The target was an ACT domain-containing protein from Sphingomonadales.

Target sequence: MEASSATGTATFVVTAARCPQLLCRLLGLFAQQDRVVEALSVEARPRGYRAAITIAGIDAQRAEIIEHKMRAIVSVRTVRLRFG

Starting minibinder sequence: SKRIILTREDLREIIDIMRRFIRKVLKENGRFGPDDDPDFDFFGEKNEKLLSEKLLKEYKEAQEEINRIFQEKLRAA

Predicted structure:
Amino acid sequence: MEASSATGTATFVVTAARCPQLLCRLLGLFAQQDRVVEALSVEARPRGYRAAITIAGIDAQRAEIIEHKMRAIVSVRTVRLRFG
Amino acid sequence: SKRIILTREDLREIIDIMRRFIRKVLKENGRFGPDDDPDFDFFGEKNEKLLSEKLLKEYKEAQEEINRIFQEKLRAA
């Protein structure tokens, strides 16, 4: 059975270089939309940042598009997406 | 290493700063983001290169304010 995508909670785990624009570029992907950033945590490490961003009310296809856009940010090294 | 959690109030403040900038871009350039993309990246490198001098100043000010909020939280952690 081919079901339509359902909305849920997505968590993006991002590692990146220390770049002053990082939060702006990450959160900018959600700013135009009526999506709720439920949680944001950041761990500062000597070699960069690790951020975890939790978004409610998003479907899997949209989350994958956002994951792709995050990976295109120059300072971003890895993005891992957990849907559900 | 230091770990911070941005509060809901912090996130609202940051998103409000971003939305003020987005409204300024849309007012100068039109009512919709390029190609009507609901996920258009107003804070991305492609858009930054297209901004007028006035909007670029506004963009840099928004980035600096957001970074200041973040760095203050990090320093306090």

All structures and effects described here were predicted by computation, and none was measured experimentally.

The first design, R3W+M18A+D39Y, scored about level with the start, which remained the running best. Binder Trp3 traded a salt bridge to target Glu43 for packing along that strand, and Tyr39 traded salt bridges to target Arg35 and Arg62 for packing against Ile65 and Ile66. Ala18 hardly reached the target helix that methionine had covered. Gains and losses may have cancelled.

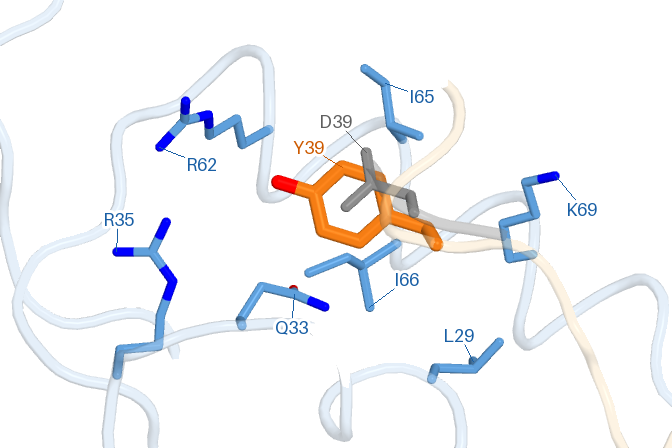
D39Y, with the old side chain in gray, the new one in orange and target residues, including Arg35, Arg62 and Ile66, in blue. These views use one predicted model apiece and draw its polar contacts as dashes; the text goes by what most predictions agree on, which may be fewer bonds.

R3D+F43V made the modelled interaction much weaker. Binder Asp3 put a negative charge beside target Glu43, where arginine had formed a salt bridge. In the binder's loop, Val43 lost the ring's contact with target Cys24 and Gly28. Both repulsion and lost packing probably contributed.

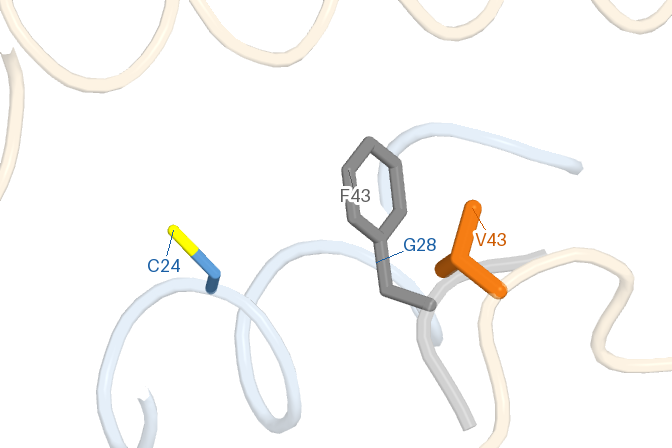
F43V beside target Cys24 and Gly28.

L11F+L74V was inferior by the score. Phe11, in the binder's first helix, added contact with target Leu27, but the shorter Val74, in its third helix, no longer reached target Ala44. Either the extra bulk or the lost contact could have been responsible.

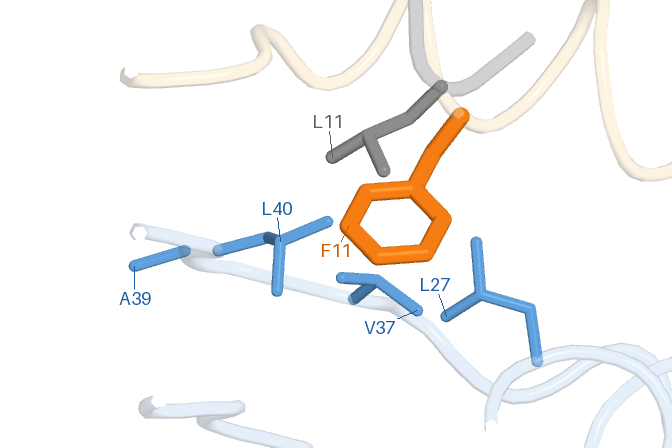
L11F near target Leu27, Val37 and Leu40.

With I4N+I5S+Q63V, the modelled interaction got weaker. Binder Asn4 kept its backbone hydrogen bond to target Val42, but binder Lys2 lost its bond to target Ala44. Asparagine and serine favor strands less than isoleucine does, which may have loosened the pairing. Binder Val63 also gave up contact with target Gln21.

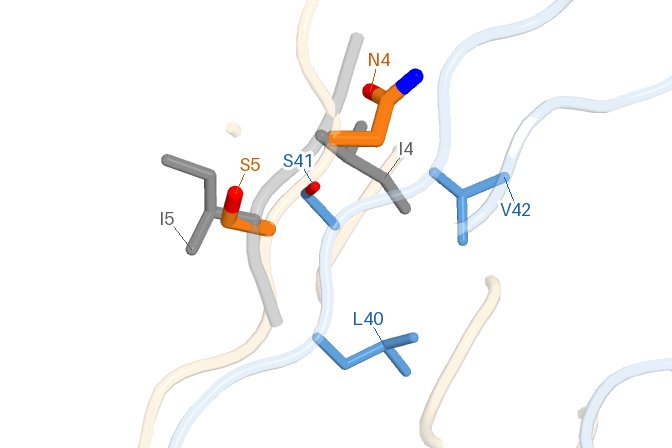
I4N+I5S along target Leu40, Ser41 and Val42.

M18L+N67D strengthened the modelled interaction and became the running best. Binder Leu18 lay against target Cys24, Leu27, Gly28 and Ala31, as methionine had, and binder Asp67 stayed on target Pro20. The backbone of the binder's loop gained hydrogen bonds to target Gln32, while the loop's bonds to Gln33 were lost. The less flexible leucine may suit this nonpolar patch, but the contacts did not clearly explain the gain.

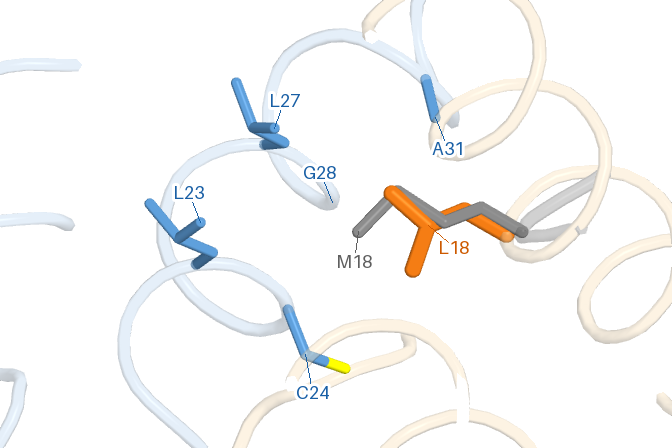
M18L against target Cys24, Leu27, Gly28 and Ala31.

L11F+F43Q was expected to hurt a great deal. Binder Phe11 touched the same target residues as leucine, whereas Gln43 left target Cys24 and Gly28. Glycine leaves room on a helix surface for a flat ring, and polar glutamine was probably a poor substitute there.

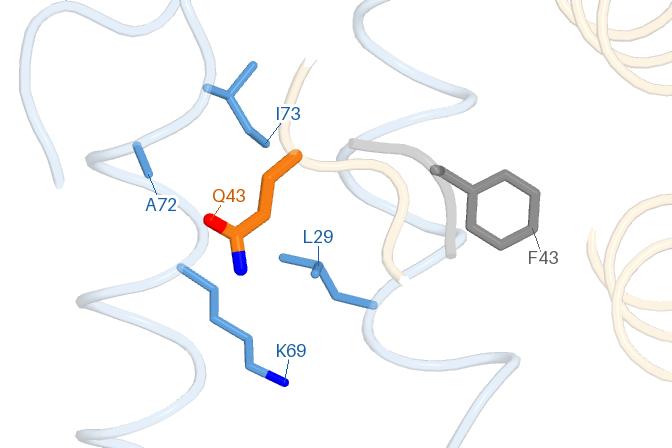
F43Q near target Leu29, Lys69 and Ile73, with the old binder laid onto the new pose.

By the score, I4N+E45L was far inferior. This time binder Asn4 lost the backbone bond to target Val42, along with isoleucine's packing. Leu45, in the binder's second helix, could not replace glutamate's salt bridge to target Arg25, and binder Glu48 lost its bridge to that arginine too.

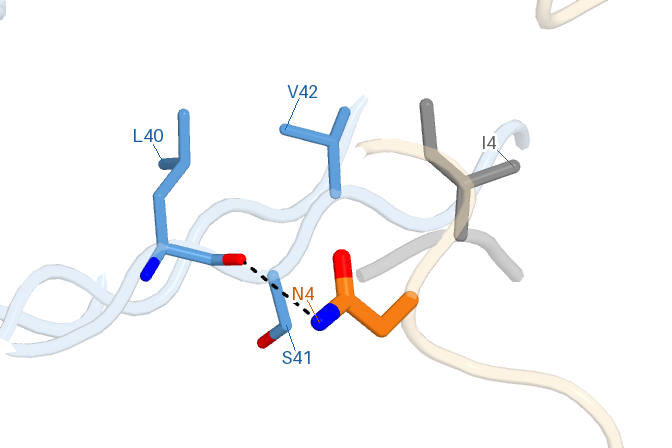
I4N beside target Leu40, Ser41 and Val42.

E45R+I66A weakened the modelled interaction. Reversing the charge at binder position 45 removed its salt bridge to target Arg25, again suggesting that this arginine favors acidic partners. Binder Ala66 fell short of target Cys24, which isoleucine had touched.

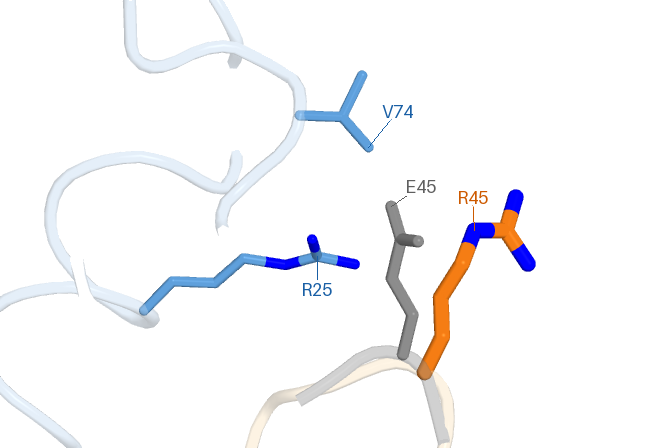
E45R near target Arg25 and Val74.

The design L18M+E48D was expected to hurt. Restoring methionine at binder position 18 kept the same neighbors on the target helix. Binder Asp48 retained its charge but lost the salt bridge to target Arg25, probably because aspartate is one carbon shorter than glutamate. The effects of the two edits could not be separated.

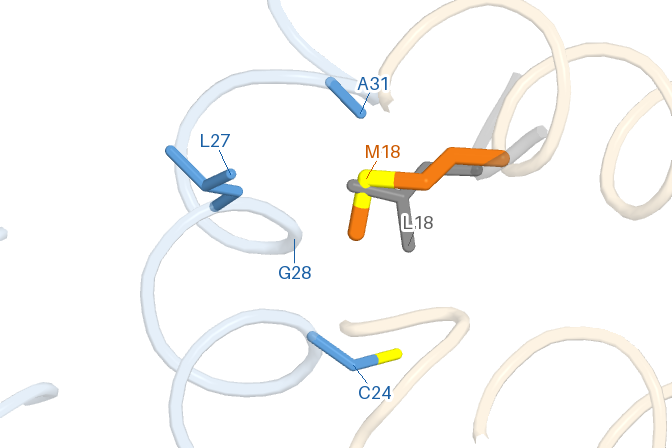
L18M against target Cys24, Leu27, Gly28 and Ala31.

R19K+F42Y+F70H came out inferior by the score. Binder Lys19 lacked arginine's hydrogen bonds to the target backbone and its salt bridge to target Asp34. Binder Tyr42 still rested on target Gln32 but lost a backbone bond to it. In the binder's third helix, the smaller, more polar His70 kept target Leu23 and Tyr49 but lost Val42.

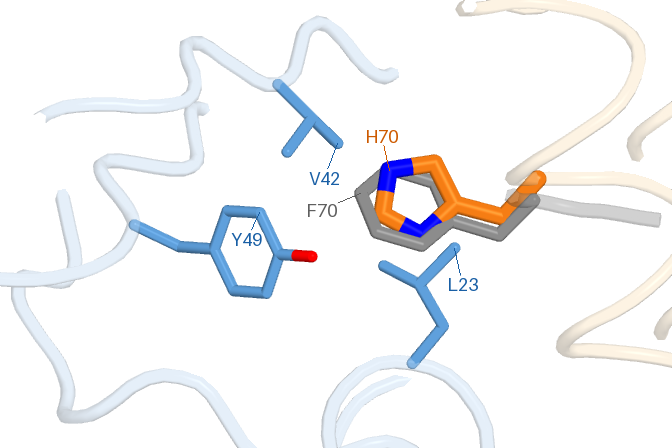
F70H among target Leu23, Val42 and Tyr49.

The modelled interaction of L6I+D67I+F70M was much weaker than that of the running best. Binder Ile6 and Ile67 preserved the contacts with target Leu40 and Pro20, respectively. Binder Met70, however, touched only Leu23 of the target's Leu23, Val42 and Tyr49 cluster, suggesting that a flexible chain fills this site less well than a phenyl ring.

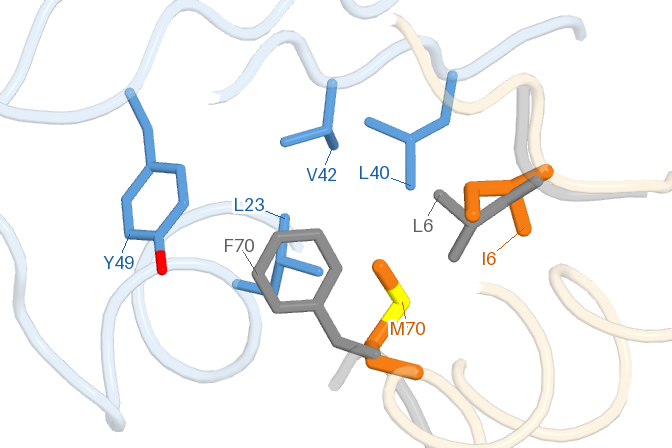
F70M+L6I with target Leu23, Leu40, Val42 and Tyr49.

I4Y+D39T+F42H was expected to hurt badly. Binder Tyr4 maintained the backbone bond to target Val42 but, despite its size, no longer packed against it. In the binder's loop, Thr39 lost the backbone bond to target Lys69, while His42 kept the contacts with target Gln32. The binder's first helix also lost contacts with target Cys24 and Ala31.

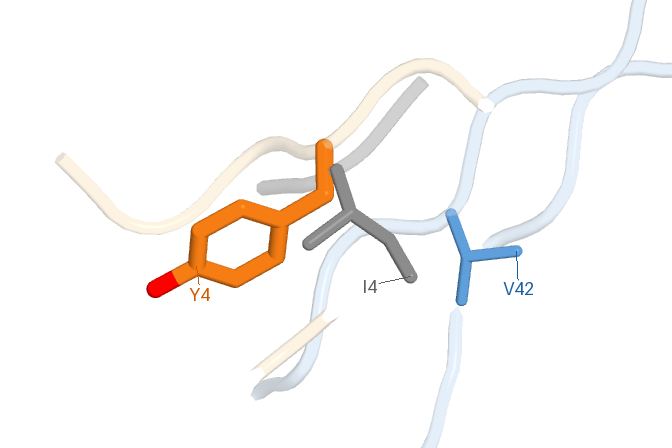
I4Y beside target Val42.

F42W+F43Q+D67E was far inferior by the score. Binder Trp42 hydrogen-bonded to target Gln32 without phenylalanine's packing, and binder Glu67 stayed on target Pro20. Binder Gln43 formed hydrogen bonds with target Arg25 but abandoned Cys24 and Gly28. The polar contacts apparently did not make up for the lost ring packing.

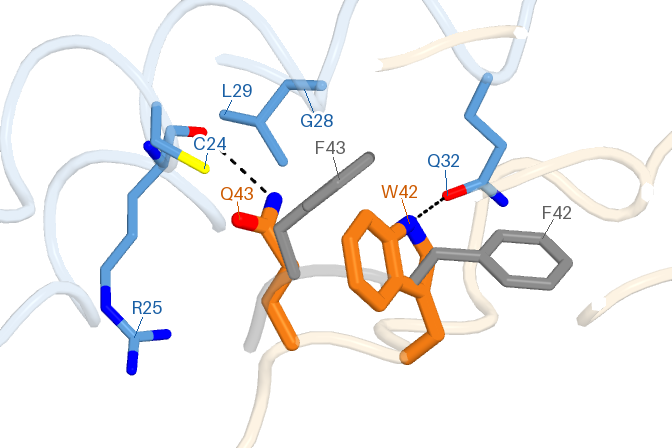
F43Q+F42W near target Cys24, Arg25, Gly28 and Gln32.

R8H+I14V+D39Y gave a weaker modelled interaction. Binder His8 lost only a marginal contact with target Glu38, and binder Val14 still met target Leu27. Binder Tyr39 spread over target Gln33, Arg62, Ile66 and Lys69 and hydrogen-bonded to Arg35. These changes did not explain the decline, although polar bonds lost elsewhere, to target Arg25, Gln32 and Tyr49, may have mattered.

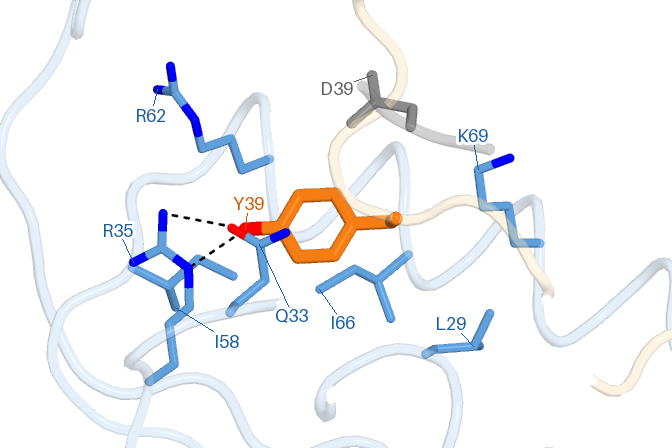
D39Y among target Gln33, Arg35, Arg62, Ile66 and Lys69.

I15L+F70R greatly weakened the modelled interaction. Binder Leu15 reached beyond target Ala31 to Leu27, Phe30 and Val37. Binder Arg70, though, brought a charge to a largely nonpolar site and lost target Val42 and Tyr49, and its neighbors in the third helix lost contacts too. That disruption probably outweighed the added packing.

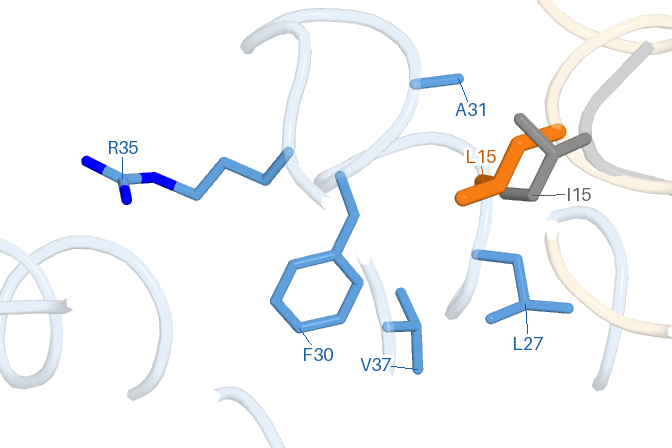
I15L near target Leu27, Phe30, Ala31 and Val37.

I4V+L6F+Y59S was superior by the score and became the running best. Phe6, just past the binder's strand, kept leucine's backbone bond and packing with target Leu40 and extended to Leu23 and Val42. Binder Val4 kept its backbone bond to target Val42 without the packing, and binder Ser59 replaced a tyrosine that had only grazed the target. Fuller coverage of the nonpolar site plausibly helped, although no edit was tested alone.

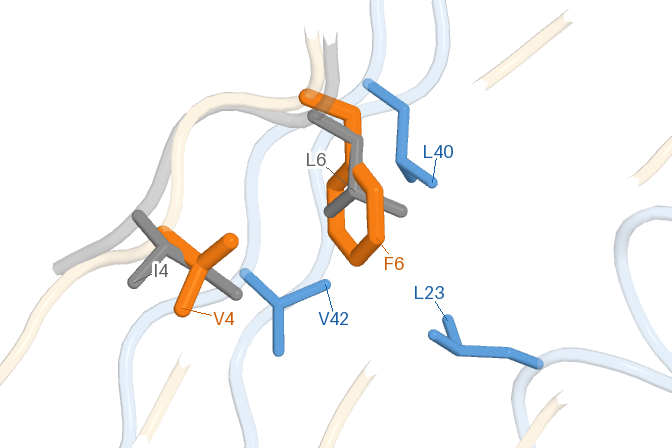
L6F+I4V with target Leu23, Leu40 and Val42.

R19K+Q63E+I66V left the modelled interaction about unchanged and was not carried forward. Binder Lys19 exchanged hydrogen bonds to the target backbone for a salt bridge to target Asp34, and binder Glu63 added one to target Arg25. Binder Val66 only brushed target Cys24, so the losses may have offset the new charge pairs.

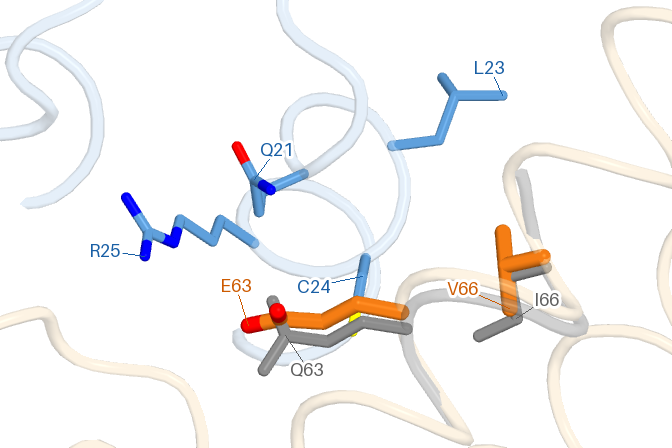
Q63E+I66V near target Gln21, Cys24 and Arg25.

The best design overall carried I4V+L6F+M18L+Y59S+N67D and was far superior to the start by the score, with a confidently predicted interface.

Final sequence: SKRVIFTREDLREIIDILRRFIRKVLKENGRFGPDDDPDFDFFGEKNEKLLSEKLLKESKEAQEEIDRIFQEKLRAA

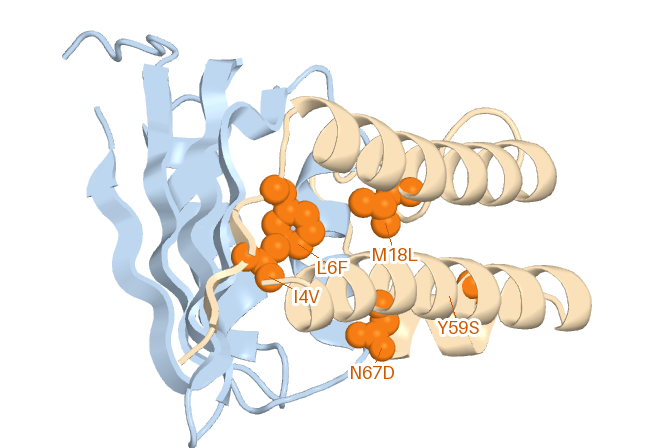
The whole final complex, with the target in pale blue, the binder in pale orange and the side chains that differ from the start as orange spheres.

Against this target, the predictions favored a binder whose backbone at positions 2, 4 and 6 paired with target Ala44, Val42 and Leu40, with a strand-forming valine or isoleucine at position 4. They favored phenylalanine at binder positions 6 and 70 around target Leu23 and Val42, and at position 43 against target Cys24. Leucine suited binder positions 11 and 18, on the target's strand and helix. Acidic binder side chains complemented the target's positive charges, notably Glu45 at target Arg25 and Asp39 at target Arg35 and Arg62.

Because edits always came in groups, the evidence against any single one was indirect. The predictions disfavored every design that replaced binder Phe43 or Phe70, put asparagine or tyrosine at position 4, enlarged Leu11, or removed or shortened a glutamate facing target Arg25. An acid beside target Glu43 also appeared to be worth avoiding.